Residue replacements in a minibinder against the PA domain of SBT3.6

The binder covered a surface of strands and loops, mixing nonpolar side chains with acidic ones, on the protease-associated (PA) domain of the Arabidopsis thaliana subtilisin-like protease SBT3.6. All structures and effects on binding were computed rather than measured.

Target sequence: SLVYPENPGNSNESFSGTCEELLFNSNRTMEGKVVLCFTTSPYGGAVLSAARYVKRAGGLGVIIARHPGYAIQPCLDDFPCVAVDWELGTDILLYT

Starting minibinder, 63 residues: MSFSSKKLSKKVLKGFKMIYEIVKEIIEKIGDEDEEQKEKAYTLLEELKAIIENKPFKKPVFN

The two are predicted to dock like this:
């Protein structure tokens, strides 16, 4: 199943469904799940760190919704990581 | 390595298959009126399928 990393209990942090904020909300188990997170940083430590965290938390992979644009990139050699544009990421979020 | 030509572990392969199934389901829900979004989703599906089937897939990098 798919998990969106929502900020628990704080509406100001609800915009922090970002890959960057995922690292600060490490209380959630992601075992057996694919995580969707959003970012405006096309490449950087936040993308790799988010993928690394999802892997450690037992997740199966991460979908990164990027603005602007997207490209498929390996986040880790042995962990599923795909990039989508912001609009497709939003459609995925609404489905779940 | 320039291509994902190496054999994927069973856990990694399961993860890509799960992402593939999620994207496939989303395509059915996007609706035909949003043709640009559907095309992006189909392109992603082809890329995922290539990874899952261990086939080379070259997509121009864009910024």
């Amino acid at each position: 199943s798919l998990v969106y990393p929502e900020n628990p209990g704080n509406s100001n942090e609800s915009f922090s469904g970002t890959c960057e904020e995922l690292l600060f909300n490490s209380n959630r188990t992601m075992e057996g799940k694919v995580v969707l997170c959003f970012t405006t940083s096309p490449y950087g430590g936040a993308v790799l760190s988010a993928a690394r965290y999802v892997k450690r938390a037992g997740g199966l992979g991460v979908i990164i919704a990027r603005h602007p644009g997207y490209a498929i990139q390996p986040c880790l050699d042995d962990f599923p990581c795909v990039a989508v544009d912001w609009e497709l990421g939003t459609d995925i979020l609404l489905y779940t | 390595m320039s291509f994902s030509s190496k054999k994927l572990s069973k856990k990694v392969l399961k993860g890509f298959k799960m992402i593939y199934e999620i994207v496939k389901e989303i395509i059915e829900k996007i609706g035909d009126e949003d043709e640009e979004q559907k095309e992006k989703a189909y392109t992603l599906l082809e890329e995922l399928k290539a990874i899952i089937e261990n086939k080379p897939f070259k997509k121009p990098v864009f910024n």

Each mutant was made from the best binder so far, called the baseline, and compared with it.

The first mutant changed three loop residues: methionine 1 to glutamine, phenylalanine 3 to tyrosine and aspartate 34 to glutamine. Their original contacts were unknown because the starting binder could not be placed reliably. The predicted outcome was a large gain, and the mutant became the baseline. Gln1 and Tyr3 made no lasting contact, and Gln34 only grazed target Glu87. Removing a negative charge near that glutamate may have helped, but the contacts explained little.

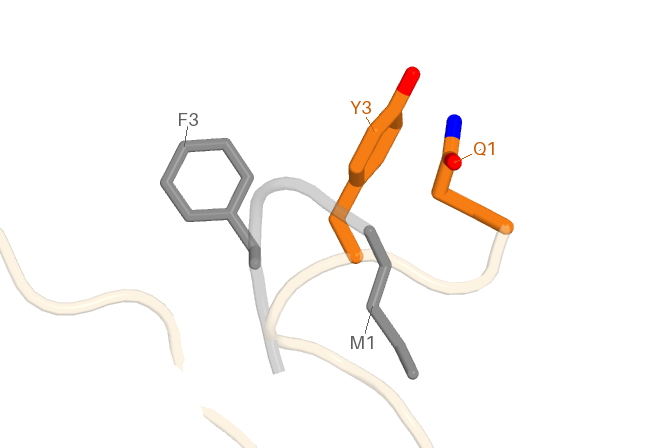
Phenylalanine 3 to tyrosine and methionine 1 to glutamine, with the old binder overlaid on the new pose, old side chains gray and new ones orange; target residues, blue elsewhere, are too distant to appear. Throughout, dashed lines are the polar contacts of just the one model drawn; a bond that most other predictions lack is treated as absent in the text.

Lysine 14 to methionine and phenylalanine 16 to isoleucine, in the first helix, were combined with alanine 41 to leucine, in the second. Lys14 had rested on target Leu60 and Phe16 on target Pro80, while Ala41 had brushed target Tyr70. The mutant was predicted to perform far worse than the baseline and was discarded. It had no reliable placement, possibly because aromatic packing against the proline was lost, although no replacement was tested alone.

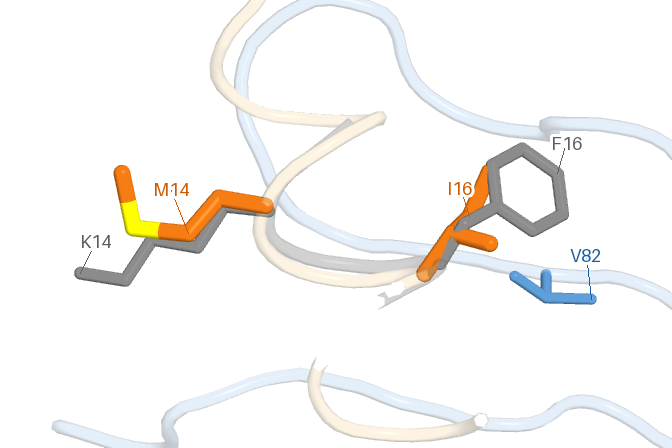
Phenylalanine 16 to isoleucine and lysine 14 to methionine, with target Val82 and the old binder overlaid on the new pose.

The next mutant changed isoleucine 30 to arginine, leucine 48 to asparagine and lysine 59 to methionine. Loop residue Ile30 had lightly touched target Leu88 and Asp91. Leu48, in the second helix, had packed against target Ile72, which loop residue Lys59 just reached. By the model's reckoning this was a far weaker binder, and it was dropped. No dependable pose remained. Asparagine is polar and a poor helix former, so it may have disrupted the packing around position 48.

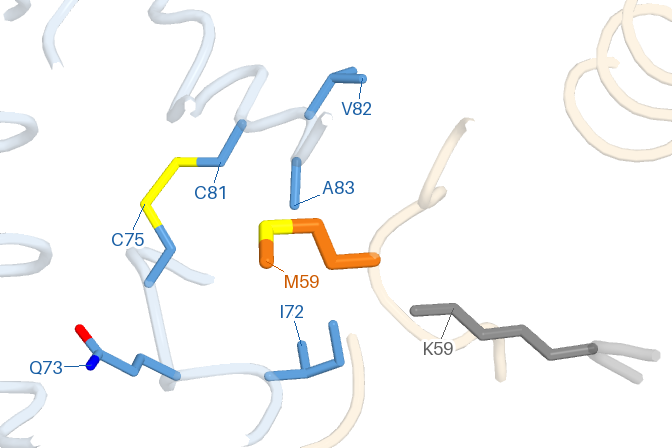
Lysine 59 to methionine, with target Ile72, Gln73 and Val82 and the old binder overlaid on the new pose.

Valine 12 to glutamate, isoleucine 26 to valine, glutamate 39 to glutamine and lysine 59 to proline were tested together. In the first helix, Val12 had contacted target Asp78 and Pro80, and Ile26 target Leu88, Asp91, Ile92 and Tyr95. Glu39 had no steady partner, and Lys59 had grazed target Ile72. The computed outcome was a wash, and the baseline stood. Glu12 lost target Pro80 and Val26 lost target Leu88, while Gln39 and Pro59 were unengaged. New contacts, including a salt bridge from Lys40 to target Asp85, may have compensated.

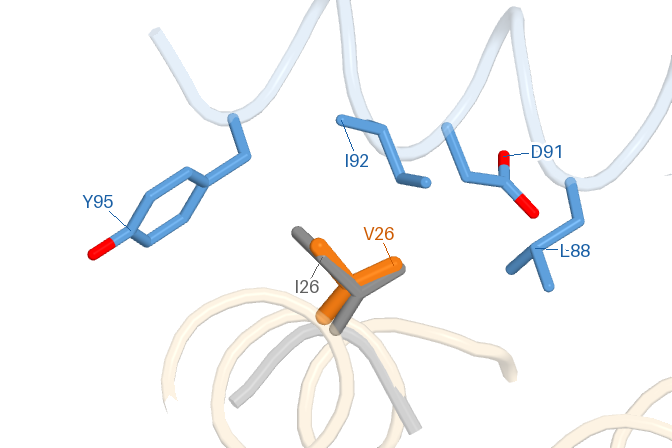
Isoleucine 26 to valine, with target Leu88, Asp91, Ile92 and Tyr95.

Another mutant combined isoleucine 19 to methionine and isoleucine 26 to valine, in the first helix, with isoleucine 30 to methionine and glycine 31 to proline, in the following loop. Ile19 had lain against target Val34, Ile63 and Val82. Ile26 and, marginally, Ile30 had met the target helix around Asp91, while Gly31 had no partner. The mutant performed better in the prediction and became the baseline. Met19 kept the isoleucine's contacts and added target Gly61, Val62 and Pro80, suggesting that a long, flexible side chain suited this nonpolar patch. Val26 gave up target Leu88, but Met30 and Pro31 both settled against target Tyr95, so the credit could not be assigned to one position.

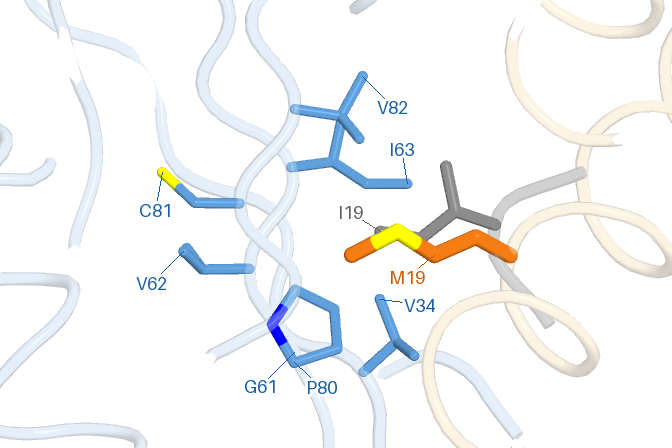
Isoleucine 19 to methionine, with target Val34, Gly61, Val62, Ile63, Pro80 and Val82.

The first helix then received valine 12 to methionine, lysine 14 to proline and methionine 19 to leucine. The old residues had touched, respectively, target Asp78 and Pro80, target Leu60, and the nonpolar patch. The model rated this a slightly weaker binder, and it was not kept. The binder shifted, and Met12 added target Phe79, but Pro14 lost target Leu60 and Leu19 missed target Gly61 and Val62. Leucine's shorter reach or proline's distortion of the helix could have been responsible.

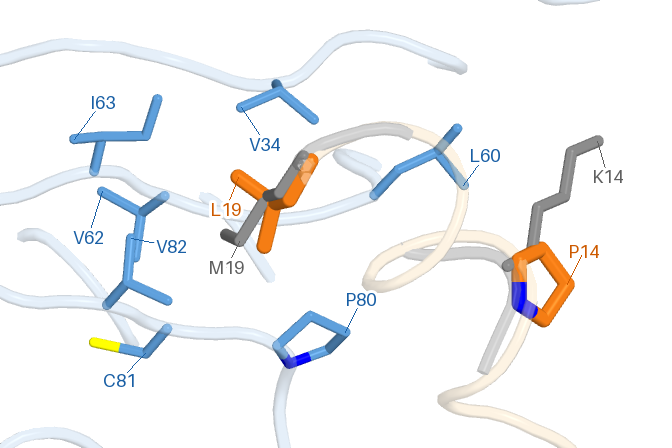
Methionine 19 to leucine and lysine 14 to proline, with target Val34, Leu60, Pro80 and Val82.

Valine 12 to glutamate was next made alone, at the position facing target Asp78 and Pro80. The predicted result was a slight gain, and the replacement was carried forward. Glu12 touched only the proline, and binder Lys6 formed a hydrogen bond to the backbone of target Asp77. Any benefit was probably indirect, since glutamate is an unlikely match for an acidic loop.

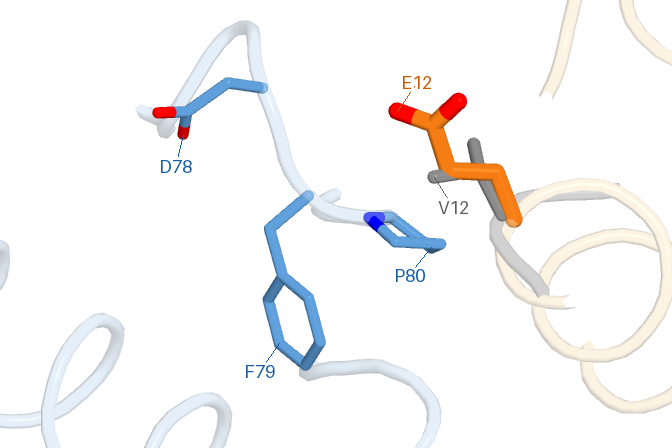
Valine 12 to glutamate, with target Asp78, Phe79 and Pro80.

Lysine 59 to proline altered a loop residue that by now had no persistent target contact. The mutant was predicted to perform on par with the baseline and was set aside. Pro59 was equally unengaged, which probably explained the tolerance. Lys6 traded its hydrogen bond for a salt bridge with target Asp78, which the like-charged Glu12 also approached.

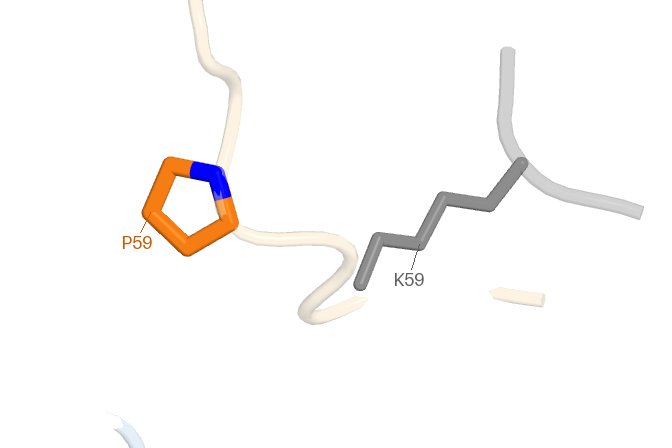
Lysine 59 to proline, with the old binder overlaid on the new pose and no target residue in range.

Serine 5 to glycine removed a side chain in the N-terminal loop that had no stable partner. In the model this was as good a binder as the baseline, which was retained. Gly5 also stayed clear of the target, suggesting that this side chain mattered little. Tyr3 gained a hydrogen bond to the backbone of target Asp78, and Met19 lost target Ile63.

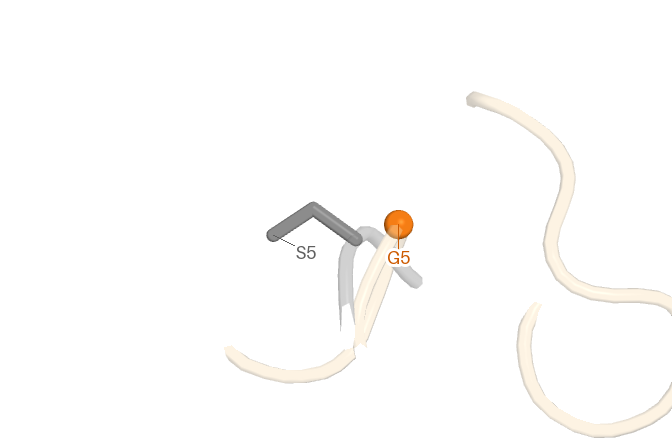
Serine 5 to glycine, with no target residue near enough to draw.

Glutamine 37 to glutamate and glutamate 46 to methionine, in the second helix, accompanied lysine 58 to glutamate, in the C-terminal loop. Only Gln37 had engaged the target, through a hydrogen bond to its Asp91. The computed outcome was a gain, and all three replacements entered the baseline. Glu37 lay near target Asp85 and Asp91, normally a repulsive arrangement, while Met46 and Glu58 made no steady contact. Gln1 newly met target Val82 and hydrogen bonded to the backbone of target Ala83, but contacts at the replaced positions did not explain the improvement.

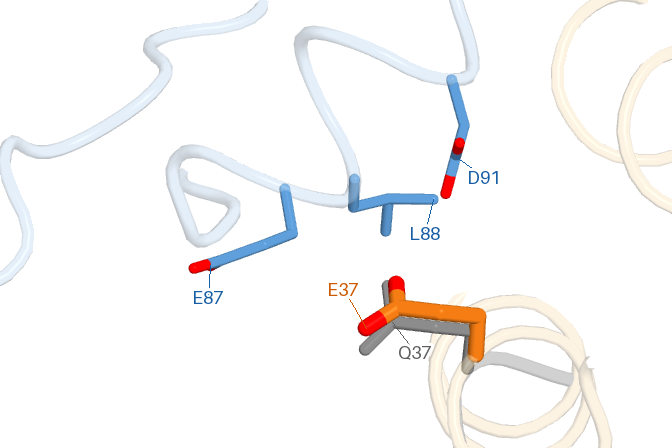
Glutamine 37 to glutamate, with target Glu87, Leu88 and Asp91.

Glutamate 21 to valine changed a first-helix residue with no regular target partner. Predicted performance matched the baseline, which stayed in place. Val21 found no partner either, consistent with a peripheral position. Elsewhere, Leu44 gained target Leu88 and Gln1 lost its contacts.

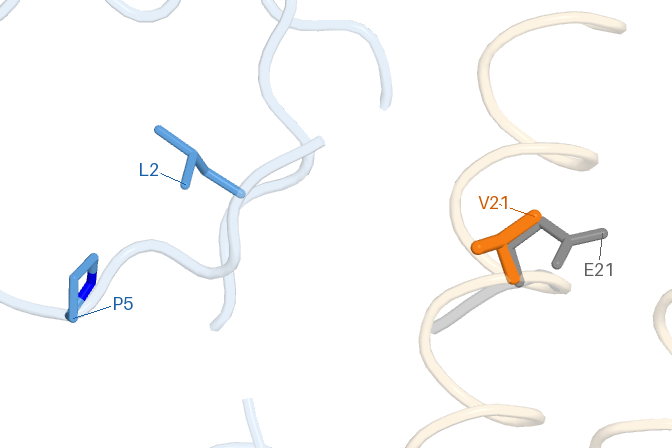
Glutamate 21 to valine, with target Leu2 and Pro5.

Methionine 18 to valine, glutamine 34 to histidine, lysine 40 to arginine and alanine 41 to leucine were introduced together. Met18, in the first helix, had spanned target Val34 and Leu60, and Lys40, in the second, had paired with target Asp85. Gln34 had skimmed target Asp91 and Tyr95, and Ala41 target Leu88. The model judged this a weaker binder, and it was rejected. Arg40 formed salt bridges with target Asp85 and Glu87, Leu41 packed against target Leu88, and His34 remained marginal. Val18, however, no longer reached target Leu60. That loss, with valine's lower helix propensity, may have outweighed the added contacts.

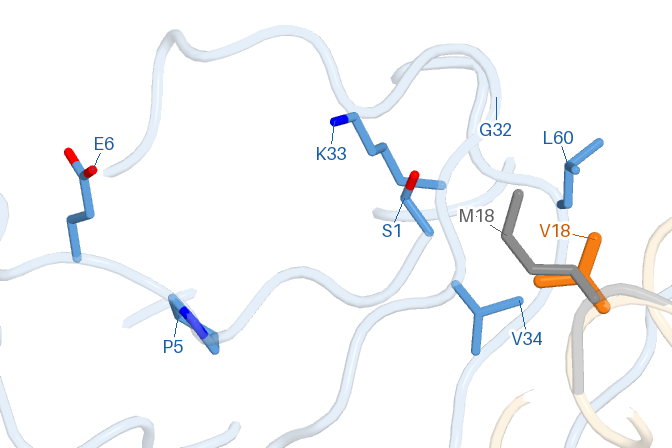
Methionine 18 to valine, with target Lys33, Val34 and Leu60.

Serine 2 to valine, glutamate 21 to valine and methionine 30 to isoleucine followed. Ser2 had brushed target Cys75, Leu76 and Asp77, Glu21 had been free, and Met30 had rested on target Asp91 and Tyr95. The predicted outcome was neutral, and the baseline was unchanged. Val2 met target Val82 as Gln1 left it, and Val21 reached target Tyr4. Ile30 kept both of methionine's partners, suggesting that either nonpolar side chain could serve.

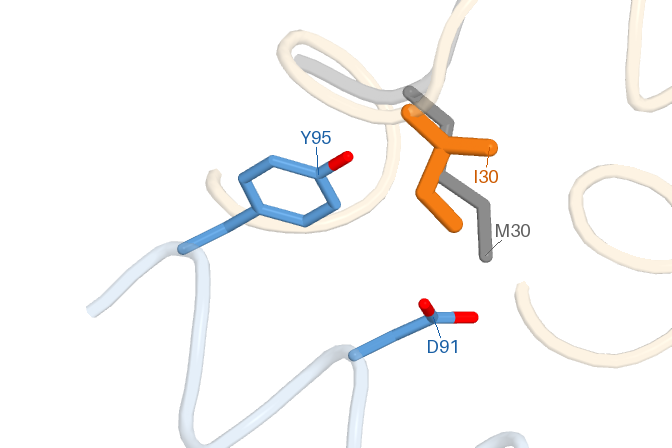
Methionine 30 to isoleucine, with target Asp91 and Tyr95.

Lysine 17 to threonine replaced a first-helix residue without a sustained target contact. The mutant was computed to perform about as well as the baseline and was not adopted. Thr17 likewise stayed off the target. Gln1 lost its contacts and Met18 lost target Leu60, so that Leu60 contact alone probably did not account for the earlier Val18 mutant's decline.

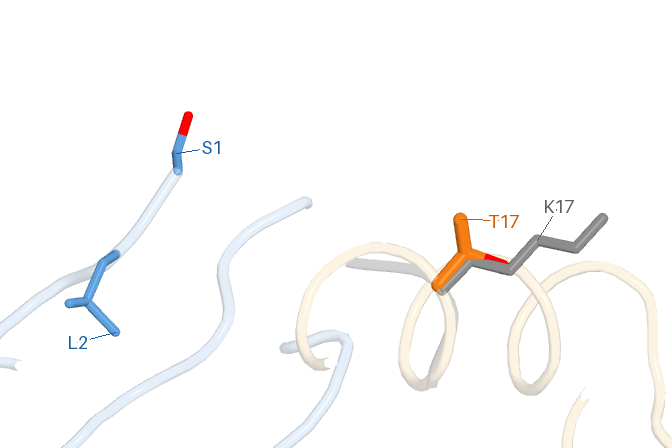
Lysine 17 to threonine, with target Ser1 and Leu2.

Glutamine 1 to methionine, tyrosine 3 to lysine and methionine 19 to isoleucine were then combined. Gln1 had engaged target Val82 and Ala83, Tyr3 target Asp77 and Phe79, and Met19 the nonpolar patch. By the model's estimate the mutant bound more weakly, and it was discarded. Neither Met1 nor Lys3 held a contact, and Ile19 touched target Val34, Ile63 and Val82 but not Gly61, Val62 or Pro80. Reduced coverage of the patch and loss of the aromatic ring were both plausible causes.

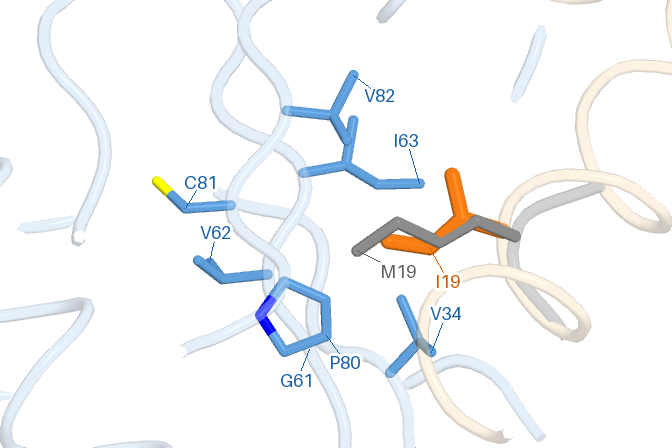
Methionine 19 to isoleucine, with target Val34, Gly61, Val62, Ile63, Pro80 and Val82.

A further mutant changed serine 4 to valine, methionine 30 to isoleucine and glutamine 34 to tyrosine, all in loops. Ser4 had lacked a partner, while Met30 had lain against target Asp91 and Tyr95, which Gln34 grazed. The predicted outcome was a slight loss, and the baseline held. Ile30 preserved the packing, but Val4 and Tyr34 found no steady partners, and the N-terminal contacts rearranged. No clear cause emerged.

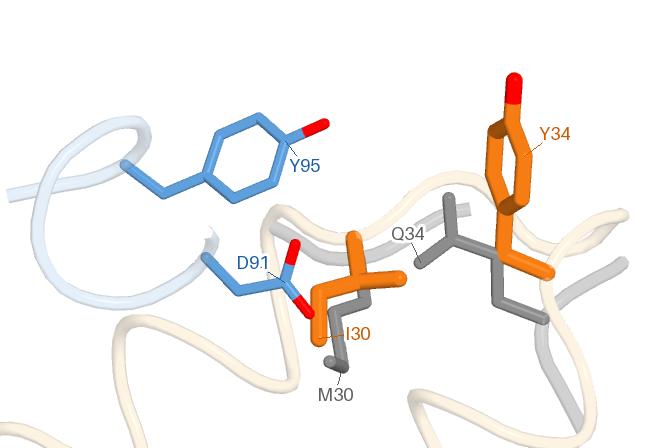
Methionine 30 to isoleucine and glutamine 34 to tyrosine, with target Asp91 and Tyr95.

Glutamine 1 to methionine was also tested alone, replacing the residue that touched target Val82 and hydrogen bonded to the backbone of target Ala83. Modelled performance was level with the baseline, which was kept. Met1 retained the packing without the hydrogen bond. That bond therefore seemed dispensable, and the earlier loss involving Met1 more likely arose at position 3 or 19.

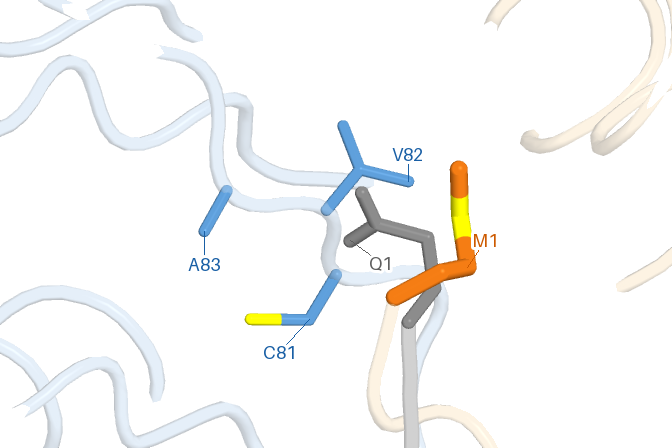
Glutamine 1 to methionine, with target Cys81, Val82 and Ala83.

The best design carried Gln1, Tyr3, Glu12, Met19, Val26, Met30, Pro31, Gln34, Glu37, Met46 and Glu58. It had a confidently modelled interface and was predicted to bind far better than the start.

Final sequence: QSYSSKKLSKKELKGFKMMYEIVKEVIEKMPDEQEEEKEKAYTLLMELKAIIENKPFEKPVFN

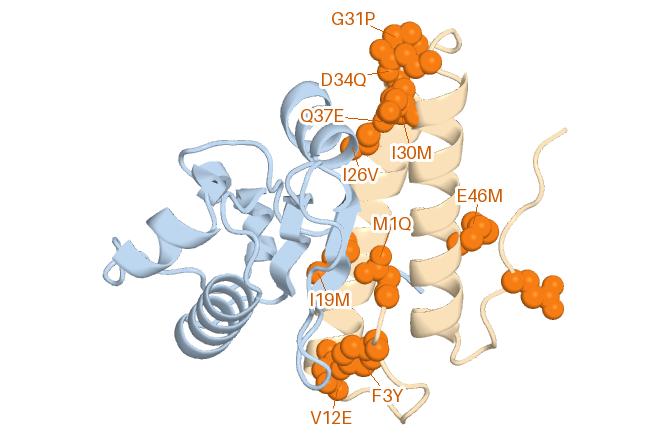
The final complex, with the target pale blue, the binder pale orange and side chains that differ from the start as orange spheres.

Overall, the predictions favored a binder whose first helix covered the target's nonpolar surface. Position 19 appeared to need a long, flexible, nonpolar side chain, as methionine reached target Gly61 and Val62 where leucine and isoleucine did not, although it was never varied alone. Around it, nonpolar Met18 and Ile22 covered target Val34, aromatic Phe16 and the slightly favored Glu12 met target Pro80, and Lys11 and Lys14 lay against target Leu60. Nonpolar residues at 26 and 30 suited the target helix near Tyr95. At the acidic edges, Tyr3 and Lys6 engaged target Asp77, and Lys40 supplied a positive charge for target Asp85, though the accepted glutamates showed that charge alone was a poor guide. Positions 1, 5, 17, 21 and 59 tolerated the single replacements tried. On the evidence of combined replacements, the predictions argued against shortening residues 18 or 19, removing the rings at 3 or 16, placing proline in the first helix, or making positions 30 and 48 polar.